Client: The target is a universal stress protein from Alphaproteobacteria, possibly one domain of it. Its sequence is: MTDVVKKVYDTEDDNQRIFLVVVDNSEEMLVALRFACMRAKSLGGRVALFRDIEPSDYHHWAAVSDLMQQEAREAAEERLNELAQEVVELSGQIPALYIRAGPIEEELIALINEEPTISVLVLAASASKDGPGPLVSHLIGKGTNSCRIPITIVPGNLSASQIDALA
The binder is a 73-residue minibinder, and its starting sequence is: SRKRRIINMIIKNLRVAIEYLIREKELSKEELREKAIKNLKRVLGDKEVYKPDYTEEDYEELKRAIDEIIKEN

The two are predicted to dock like this:
Amino acid sequence: MTDVVKKVYDTEDDNQRIFLVVVDNSEEMLVALRFACMRAKSLGGRVALFRDIEPSDYHHWAAVSDLMQQEAREAAEERLNELAQEVVELSGQIPALYIRAGPIEEELIALINEEPTISVLVLAASASKDGPGPLVSHLIGKGTNSCRIPITIVPGNLSASQIDALA
Amino acid sequence: SRKRRIINMIIKNLRVAIEYLIREKELSKEELREKAIKNLKRVLGDKEVYKPDYTEEDYEELKRAIDEIIKEN
């Protein structure tokens, strides 16, 4: 990547609102994604997608862990690329894509701190009886939270038309 | 190669973005090109952990792809 292109672009991006969505395998993630896309469309902002790869699945098998990490990264890339096309279709802008390896709560906060252009975190709360989901519970639950950006939590059972009306 | 796959994916997403702009806005071809290049510059400037180092040749290829997409529409 040339430094000239990067520097020009970074200067122009300082004022753009970027909505961060955490990509996982839940159904409610798609609600958060659509909400973020509609907000970005409405405000002229951009979506960022974050996928975490948990390392605990690999720690027992060091040599196998390297291969499994590569396969997990490739699968995450494929999933993010699929979602990126949907983001462009809904919002008109190509999303930023982030892949991290590690405990999701720590990696999410680290990403937000490392990327000052990320301005809003969008999450969907599970409608399950067991609570809103582990990440949502963590962020609003028991500890002091040092998240520097606003967090928008939407009900995870909203329909597309409800999302479009609210965003 | 991985870099080729990423560049092809960027071209695919640029096509979707250009088609979106055509549907949603009344833009001259020059205005459409300016917005598409702005979108491209944002993508090239991302600190995405999996993307390759982009060269000047890659940038010129992607700009040519934008011009071809606009010409098709």
């Amino acid at each position: 990547m040339t430094d000239v292109v990067k520097k020009v672009y970074d200067t122009e991006d300082d004022n753009q609102r970027i909505f961060l969505v955490v990509v996982d395998n839940s159904e409610e993630m798609l609600v958060a994604l659509r909400f973020a896309c509609m907000r970005a469309k409405s405000l002229g902002g951009r979506v960022a997608l974050f996928r975490d790869i948990e390392p605990s699945d690999y720690h027992h098998w060091a040599a196998v862990s390297d291969l499994m990490q590569q396969e997990a990264r490739e699968a995450a890339e494929e999933r993010l690329n699929e979602l990126a096309q949907e983001v462009v279709e809904l919002s008109g802008q190509i999303p930023a894509l982030y892949i991290r390896a590690g405990p999701i709560e720590e990696e999410l906060i680290a990403l937000i701190n490392e990327e000052p252009t990320i301005s809003v975190l969008v999450l969907a709360a599970s409608a399950s009886k067991d609570g809103p989901g582990p990440l949502v519970s963590h962020l609003i639950g028991k500890g002091t939270n040092s998240c520097r950006i606003p967090i928008t939590i939407v009900p995870g059972n909203l329909s597309a038309s409800q999302i479009d009306a609210l965003a | 190669s991985r870099k080729r796959r990423i560049i092809n994916m960027i071209i695919k997403n640029l096509r979707v973005a250009i088609e979106y702009l055509i549907r949603e806005k009344e833009l001259s071809k020059e205005e459409l090109r300016e917005k598409a290049i702005k979108n491209l510059k944002r993508v090239l400037g991302d600190k995405e952990v999996y993307k390759p180092d982009y060269t000047e040749e890659d940038y010129e290829e992607l700009k040519r792809a934008i011009d071809e997409i606009i010409k098709e529409n």

Consultant: Every structure and every effect on binding discussed here is computed by a structure prediction model, not measured.

Client: The first trial is Lys47Arg, in a binder loop. What would you expect if it were applied to the binder and then tested against the target?

Consultant: Expect roughly unchanged binding, by the prediction. Binder Lys47 only grazes target Tyr98 and Glu115, and Arg47 makes similarly light contact with Glu114, Glu115 and Pro116. One positive side chain replaces another at the edge of the interface, which probably explains the small effect. The starting design remains the incumbent.

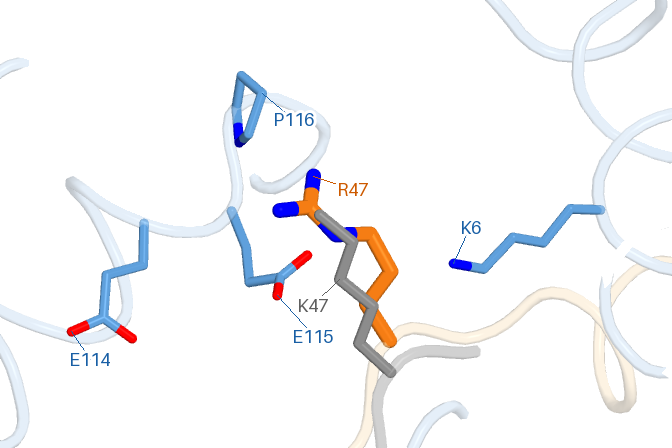
Close-up of Lys47Arg, with the old side chain in gray, the new one in orange and target residues Lys6, Glu114, Glu115 and Pro116 in blue. The close-ups each come from a single predicted structure, whose polar contacts are dashed; the text follows the consensus of the predictions, so the two can differ.

Client: Next is Leu14Pro, in the binder's first helix. Choose one label: beneficial, detrimental or neutral.

Consultant: Detrimental, with a large predicted loss. In the incumbent, Leu14 packs against target Ile94. With Pro14 the model no longer places the binder reliably, so the new contacts can't be read. Proline fits poorly inside a helix, and a disturbed helix 1 is a likely reason. The incumbent stays as it was.

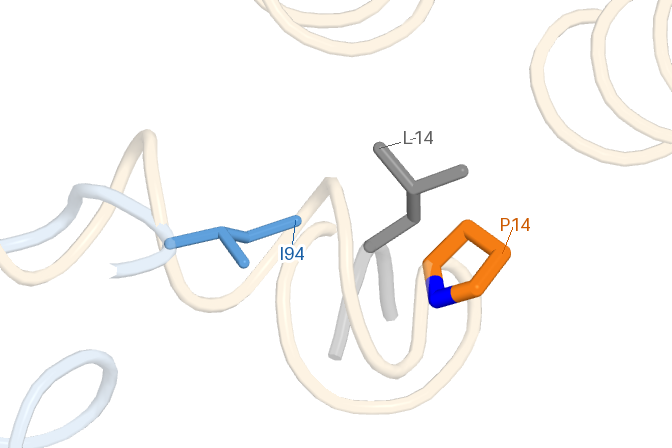
Close-up of Leu14Pro, with the variant laid onto the earlier design's pose and target residue Ile94 shown.

Client: One position earlier in helix 1, the trial is Asn13Asp. Evaluate its effect on the affinity of the binder for the target.

Consultant: Predicted affinity decreases by a large margin. Asn13 sits against target Val88 and Ile94; Asp13 keeps Ile94 but loses Val88. The two side chains are nearly the same size, so the likely problem is the negative charge, which is poorly suited to a greasy patch. The substitution is dropped.

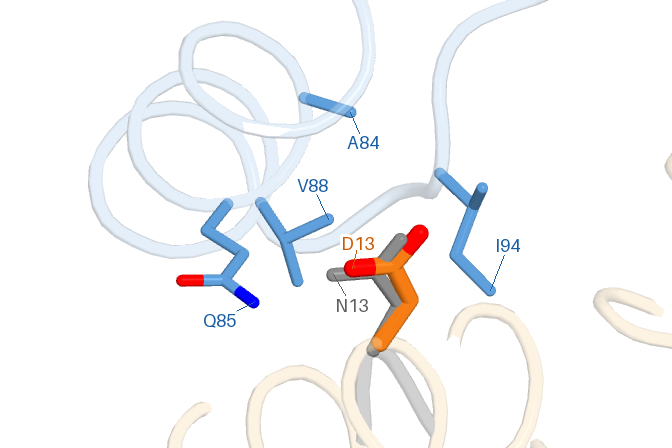
Close-up of Asn13Asp, with target residues Ala84, Gln85, Val88 and Ile94.

Client: Now three together: Asn13Met/Val43Pro/Glu56Leu, one in each helix. What do they do to binding?

Consultant: They weaken it, according to the prediction. Met13 keeps Val88 and Ile94 and adds target Ala84, so its own contacts look good. Val43, however, packs on Ile94, while Pro43 merely brushes target Arg46. Position 56 has no steady target contact either way. The binder also shifts, and its Arg42 and Asp46 lose their polar links to target Gln93 and Arg46. A proline within helix 2 may contribute, but the trial can't separate the three. The incumbent is unchanged.

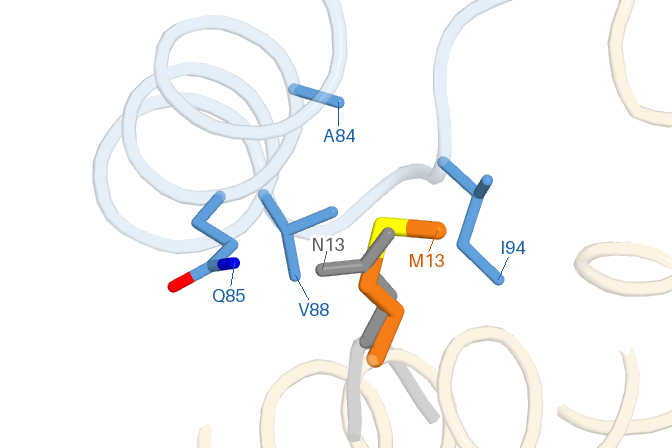
Close-up of Asn13Met, with target residues Ala84, Gln85, Val88 and Ile94.

Client: Is binding to the target preserved in the Ala17Met/Lys38Phe/Tyr50Ser variant? These sit in helix 1, helix 2 and a loop.

Consultant: No, it's predicted to be reduced. Met17 gains packing on target Val88 and Ile94, and Phe38 makes only slight contact with Asp13. Tyr50 packs on target Ile99, whereas Ser50 just touches Arg73. Elsewhere, binder Asn39 loses Ile94, and binder Arg42 ends up near target Arg46, like charge facing like. Serine is probably too small to replace the tyrosine's packing, though the blame can't be assigned to one substitution. None is kept.

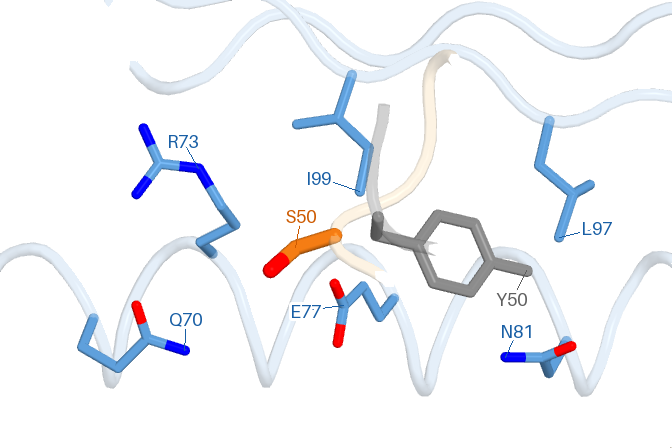
Close-up of Tyr50Ser, with target residues Gln70, Arg73, Glu77, Asn81, Leu97 and Ile99.

Client: Back to a single substitution, Glu48Asp, in a binder loop. If the binder carried it, would its binding to the target get stronger?

Consultant: Yes, it is predicted to get stronger, by a plain margin. Glu48 packs on target Leu97 and Tyr98. Asp48 gives up Leu97, keeps Tyr98 and forms a salt bridge with target Arg100. That pairing of opposite charges is the likely reason, since nothing else in the sequence changes. Asp48 is carried forward, and this design is the new incumbent.

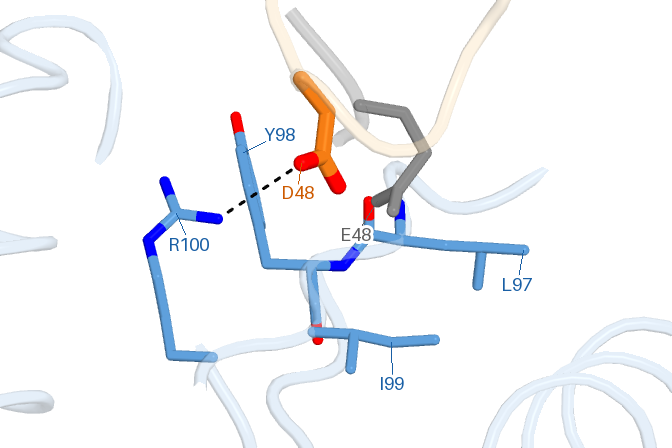
Close-up of Glu48Asp, with target residues Leu97, Tyr98, Ile99 and Arg100.

Client: On that background, what would you expect from Arg42Lys/Asp48Tyr/Tyr54Phe, tested against the target? The first is in helix 2, the others in a loop.

Consultant: Expect weaker binding, likely. Arg42 has a salt bridge with target Asp14 and a hydrogen bond to Gln93; Lys42 keeps Gln93, adds Gln16 and lies against Glu12. Tyr48 loses the salt bridge with Arg100 and has only faint contact with Leu97. Binder Asn39 also loses its contacts with Gly92 and Ile94. Position 54 has no steady target contact before or after. An uncharged tyrosine can't replace the acid opposite Arg100, which may be part of the loss. The incumbent keeps Arg42, Asp48 and Tyr54.

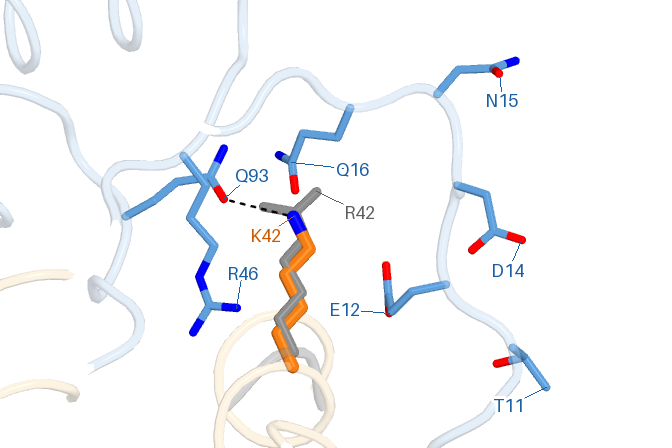
Close-up of Arg42Lys, with target residues Thr11, Glu12, Asp14, Asn15, Gln16, Arg46 and Gln93.

Client: Asp46Glu comes next, in the loop after helix 2. Beneficial, detrimental or neutral?

Consultant: Detrimental, and the predicted loss is large. Glu46 retains both of Asp46's contacts, the salt bridge with target Arg46 and the packing on Ala96. What disappears is nearby: binder Asn39 loses its hydrogen bonds to the backbone of Gly92 and Ile94, and binder Arg42 moves close to target Arg46. The longer acid may push its surroundings out of place, but its own contacts don't explain the result. Asp46 stays.

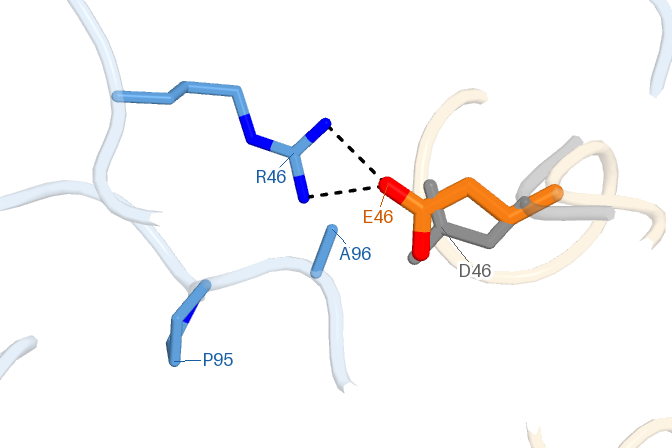
Close-up of Asp46Glu, with target residues Arg46, Pro95 and Ala96.

Client: Evaluate the effect of Leu14Ile/Ala17Met/Arg42Trp on affinity, two substitutions in helix 1 and one in helix 2.

Consultant: Predicted affinity decreases. Ile14 touches target Ile94 more lightly than Leu14 does, while Met17 now packs there. Trp42 lies against Gln16, Arg46 and Gln93, but the salt bridge with Asp14 and the hydrogen bond to Gln93 are gone. Asn39 also loses its bond to the Gly92 backbone. Tryptophan offers bulk where the contacts had been polar, a possible cause that the trial doesn't isolate. The incumbent holds.

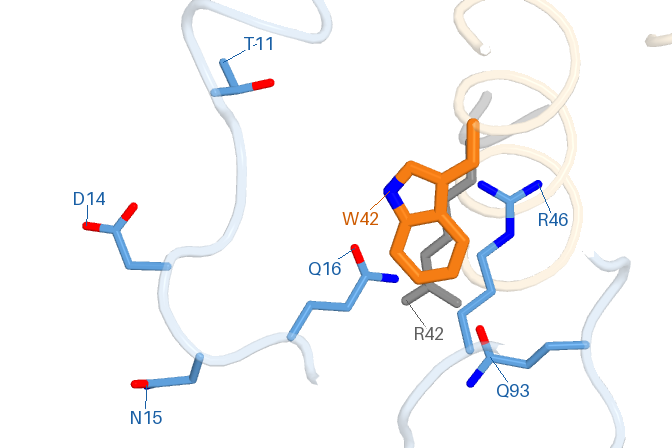
Close-up of Arg42Trp, with target residues Thr11, Asp14, Asn15, Gln16, Arg46 and Gln93.

Client: What does Met9Leu/Asn39Tyr/Tyr50Phe do to binding? The positions are in helix 1, helix 2 and a loop.

Consultant: It weakens predicted binding severely. In the incumbent, Met9 packs on target Asn81, Asn39 bonds to the backbone of Gly92 and Ile94, and Tyr50 packs on Glu77, Leu97 and Ile99 while hydrogen-bonding Asn81. The variant's placement is too uncertain to show what replaces them. Tyrosine is much larger than asparagine and may not fit at position 39, but the three can't be told apart. All are discarded.

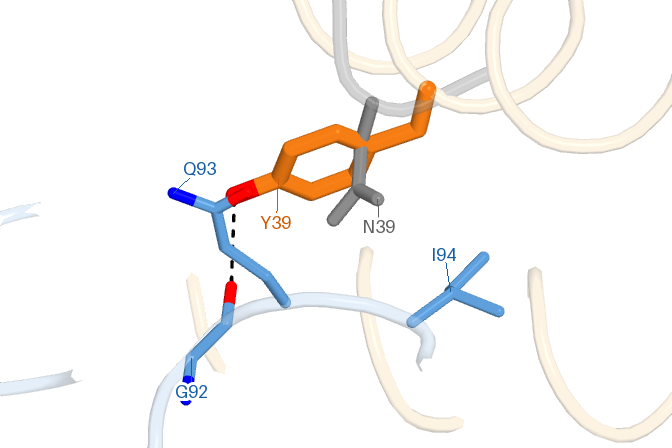
Close-up of Asn39Tyr, with target residues Gly92, Gln93 and Ile94.

Client: Is binding preserved in the Ile10Lys variant, a single substitution in helix 1?

Consultant: No, the prediction is a large reduction. Ile10 has just a light contact with target Ile94, and Lys10 an equally light one with Leu97. Yet the whole binder shifts: Tyr20 loses its packing on Ser91, and Asn39 its bond to the Gly92 backbone. A positive charge in place of a greasy side chain is the probable trigger, though the direct contacts are too slight to account for the size of the drop. Ile10 remains.

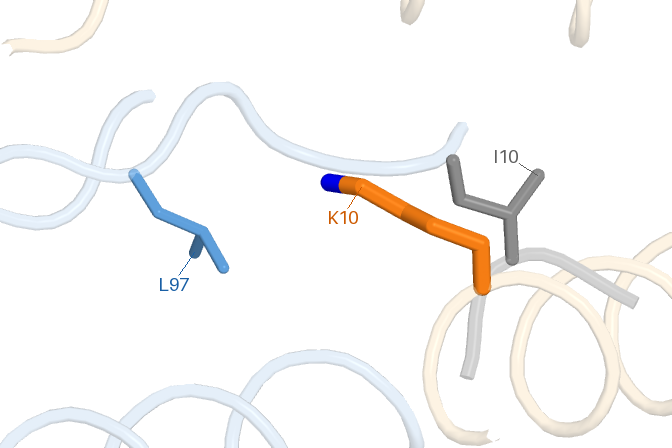
Close-up of Ile10Lys, with target residue Leu97.

Client: If the binder carried Met9Ala/Lys38His/Lys41Arg, one substitution in helix 1 and two in helix 2, would its binding get stronger?

Consultant: No, it is predicted to weaken instead. Ala9 still packs on target Asn81. His38 trades a salt bridge with Asp14 for a hydrogen bond to Asp13, and Arg41 packs on Tyr9 where Lys41 had only grazed Val8. Binder Arg42 gains Asp13 and Gln16 but sits near target Arg46. Lys12 loses Gln85, and Asn39 loses the Gly92 backbone. With gains and losses mixed, the contacts give no clear single reason. The incumbent is retained.

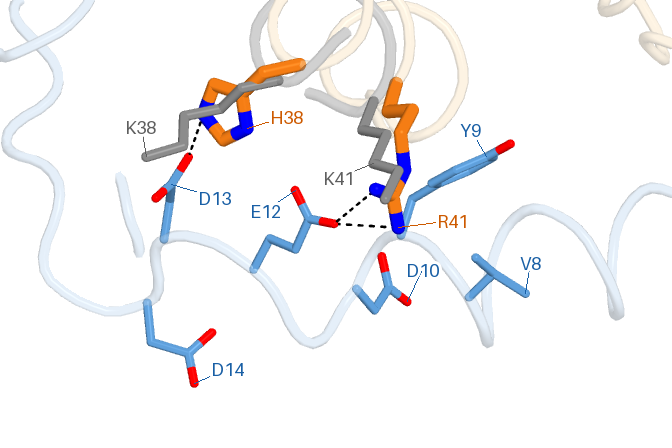
Close-up of Lys41Arg and Lys38His, with target residues Val8, Tyr9, Asp10, Glu12, Asp13 and Asp14.

Client: What would you expect if Arg2Tyr/Arg23Gln/Lys38Glu were tested, two in helix 1 and one in helix 2?

Consultant: Expect weaker binding, probably. Arg2 forms a salt bridge with target Glu77, despite lying close to Arg73; Tyr2 only skims Glu77. Gln23 loses a marginal contact with Glu89. Glu38 loses the salt bridge with Asp14 and has no steady contact. Removing positive charges that face target acids is a reasonable explanation for the group, without singling one out. The incumbent stands.

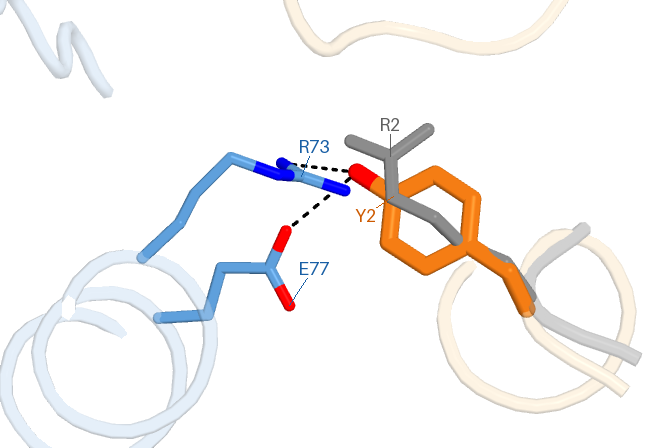
Close-up of Arg2Tyr, with target residues Arg73 and Glu77.

Client: Choose a label for Lys12Ala/Asp46Val/Lys47His, the first in helix 1 and the others in the loop after helix 2.

Consultant: Detrimental, with a large predicted loss. Val46 still packs on target Ala96 but can't form the salt bridge with Arg46. Ala12 has little left of Lys12's packing on Gln85, while His47 touches Tyr98 and Glu115 as lightly as Lys47 did. Asn39 again loses the Gly92 backbone. The missing acid at 46 is a plausible contributor, not a proven one. Nothing is carried forward.

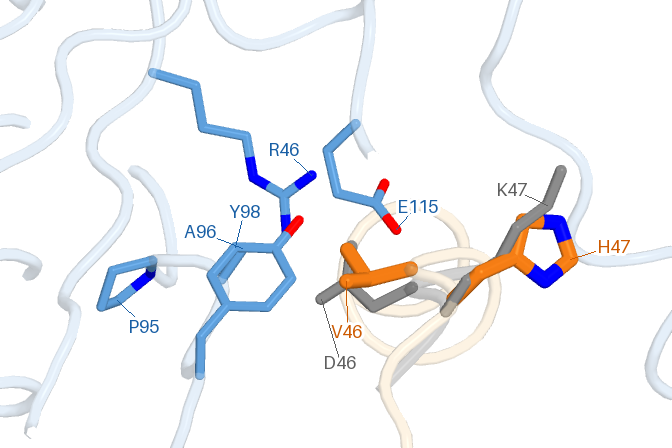
Close-up of Asp46Val and Lys47His, with target residues Arg46, Pro95, Ala96, Tyr98 and Glu115.

Client: Evaluate Asn13Leu/Asn39Gln/Arg42Gln for its effect on affinity. The first is in helix 1, the others in helix 2.

Consultant: Predicted affinity increases plainly. Leu13 packs on target Ala84, Gln85 and Ile94, giving up Val88. Gln39 keeps the hydrogen bonds to the backbone of Gly92 and Ile94 and packs on Gln93. Gln42 gives up Arg42's links to Asp14 and Gln93 for a hydrogen bond to Gln16, and Lys38 now pairs with Asp13. A greasy side chain at 13 suits its apolar neighbors, but the gain belongs to the three together. All three join Asp48 in the new incumbent.

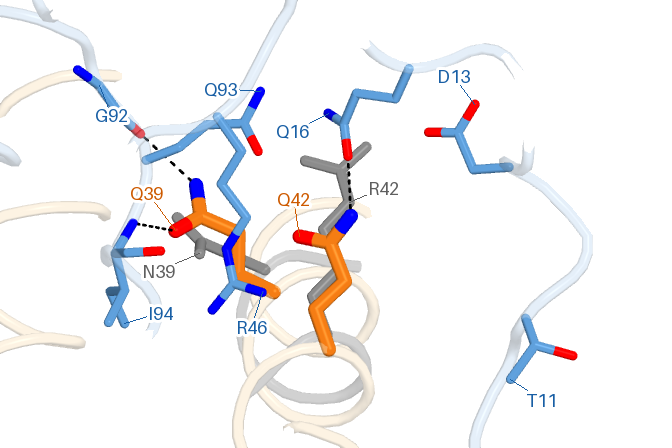
Close-up of Arg42Gln and Asn39Gln, with target residues Thr11, Asp13, Gln16, Arg46, Gly92, Gln93 and Ile94.

Client: What does Lys51Ser, in a binder loop, do to binding?

Consultant: Nothing notable; predicted binding holds steady. Neither Lys51 nor Ser51 has a steady target contact, which fits the result. Binder Arg5 newly packs on target Glu74, without a visible benefit. Lys51 stays in the incumbent.

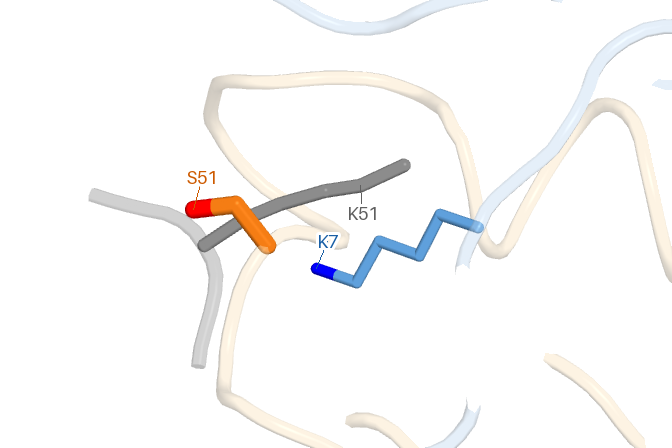
Close-up of Lys51Ser, with target residue Lys7.

Client: Which design is best overall, and how does it compare with the start?

Consultant: The best is the incumbent carrying Asn13Leu, Asn39Gln, Arg42Gln and Glu48Asp. Its predicted binding is far stronger than the starting design's, and the model is confident of its interface. Whether it binds in reality is unknown.
Its sequence is: SRKRRIINMIIKLLRVAIEYLIREKELSKEELREKAIKQLKQVLGDKDVYKPDYTEEDYEELKRAIDEIIKEN

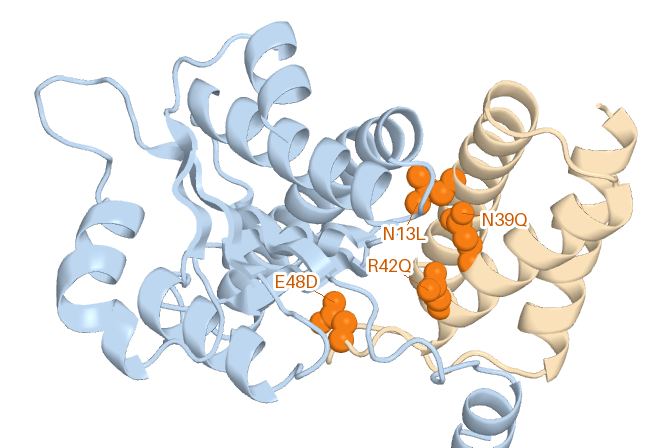
The whole final complex, with the target in pale blue, the binder in pale orange and the side chains that differ from the start as orange spheres.

Client: What does this target want from a binder?

Consultant: The predictions favor a greasy helix 1 face against the target's Ala84 to Ile94 stretch. Leu14 packs on Ile94, and proline there is heavily penalized. Position 13 appears to suit leucine, though that was tested only in a group; aspartate alone is clearly disfavored. Ile10 is best left apolar, even though it hardly touches the target.

In helix 2, position 39 favors a polar side chain that reaches the backbone of Gly92 and Ile94. Asparagine and glutamine both do so, while tyrosine appears only in a failing group. Glutamine at 42 belongs to a winning group, so its own value is uncertain. Lysine at 38 can pair with the target's acidic loop, and Arg2 with Glu77; replacements at both lost, but always in company.

The loop wants acids of the right length. Aspartate at 48 reaches Arg100 and is favored over glutamate. Aspartate at 46 pairs with Arg46, and even glutamate is strongly disfavored. Tyr50 packs on Ile99, and both groups that replace it do worse. Positions 47 and 51 tolerate the single substitutions tried, so they offer little leverage.

What to avoid, by these predictions, is a charge on the greasy helix 1 face, proline within that helix, and any change that costs the acids facing Arg46 and Arg100. New contacts alone are no guarantee: several losing variants gain some while losing others.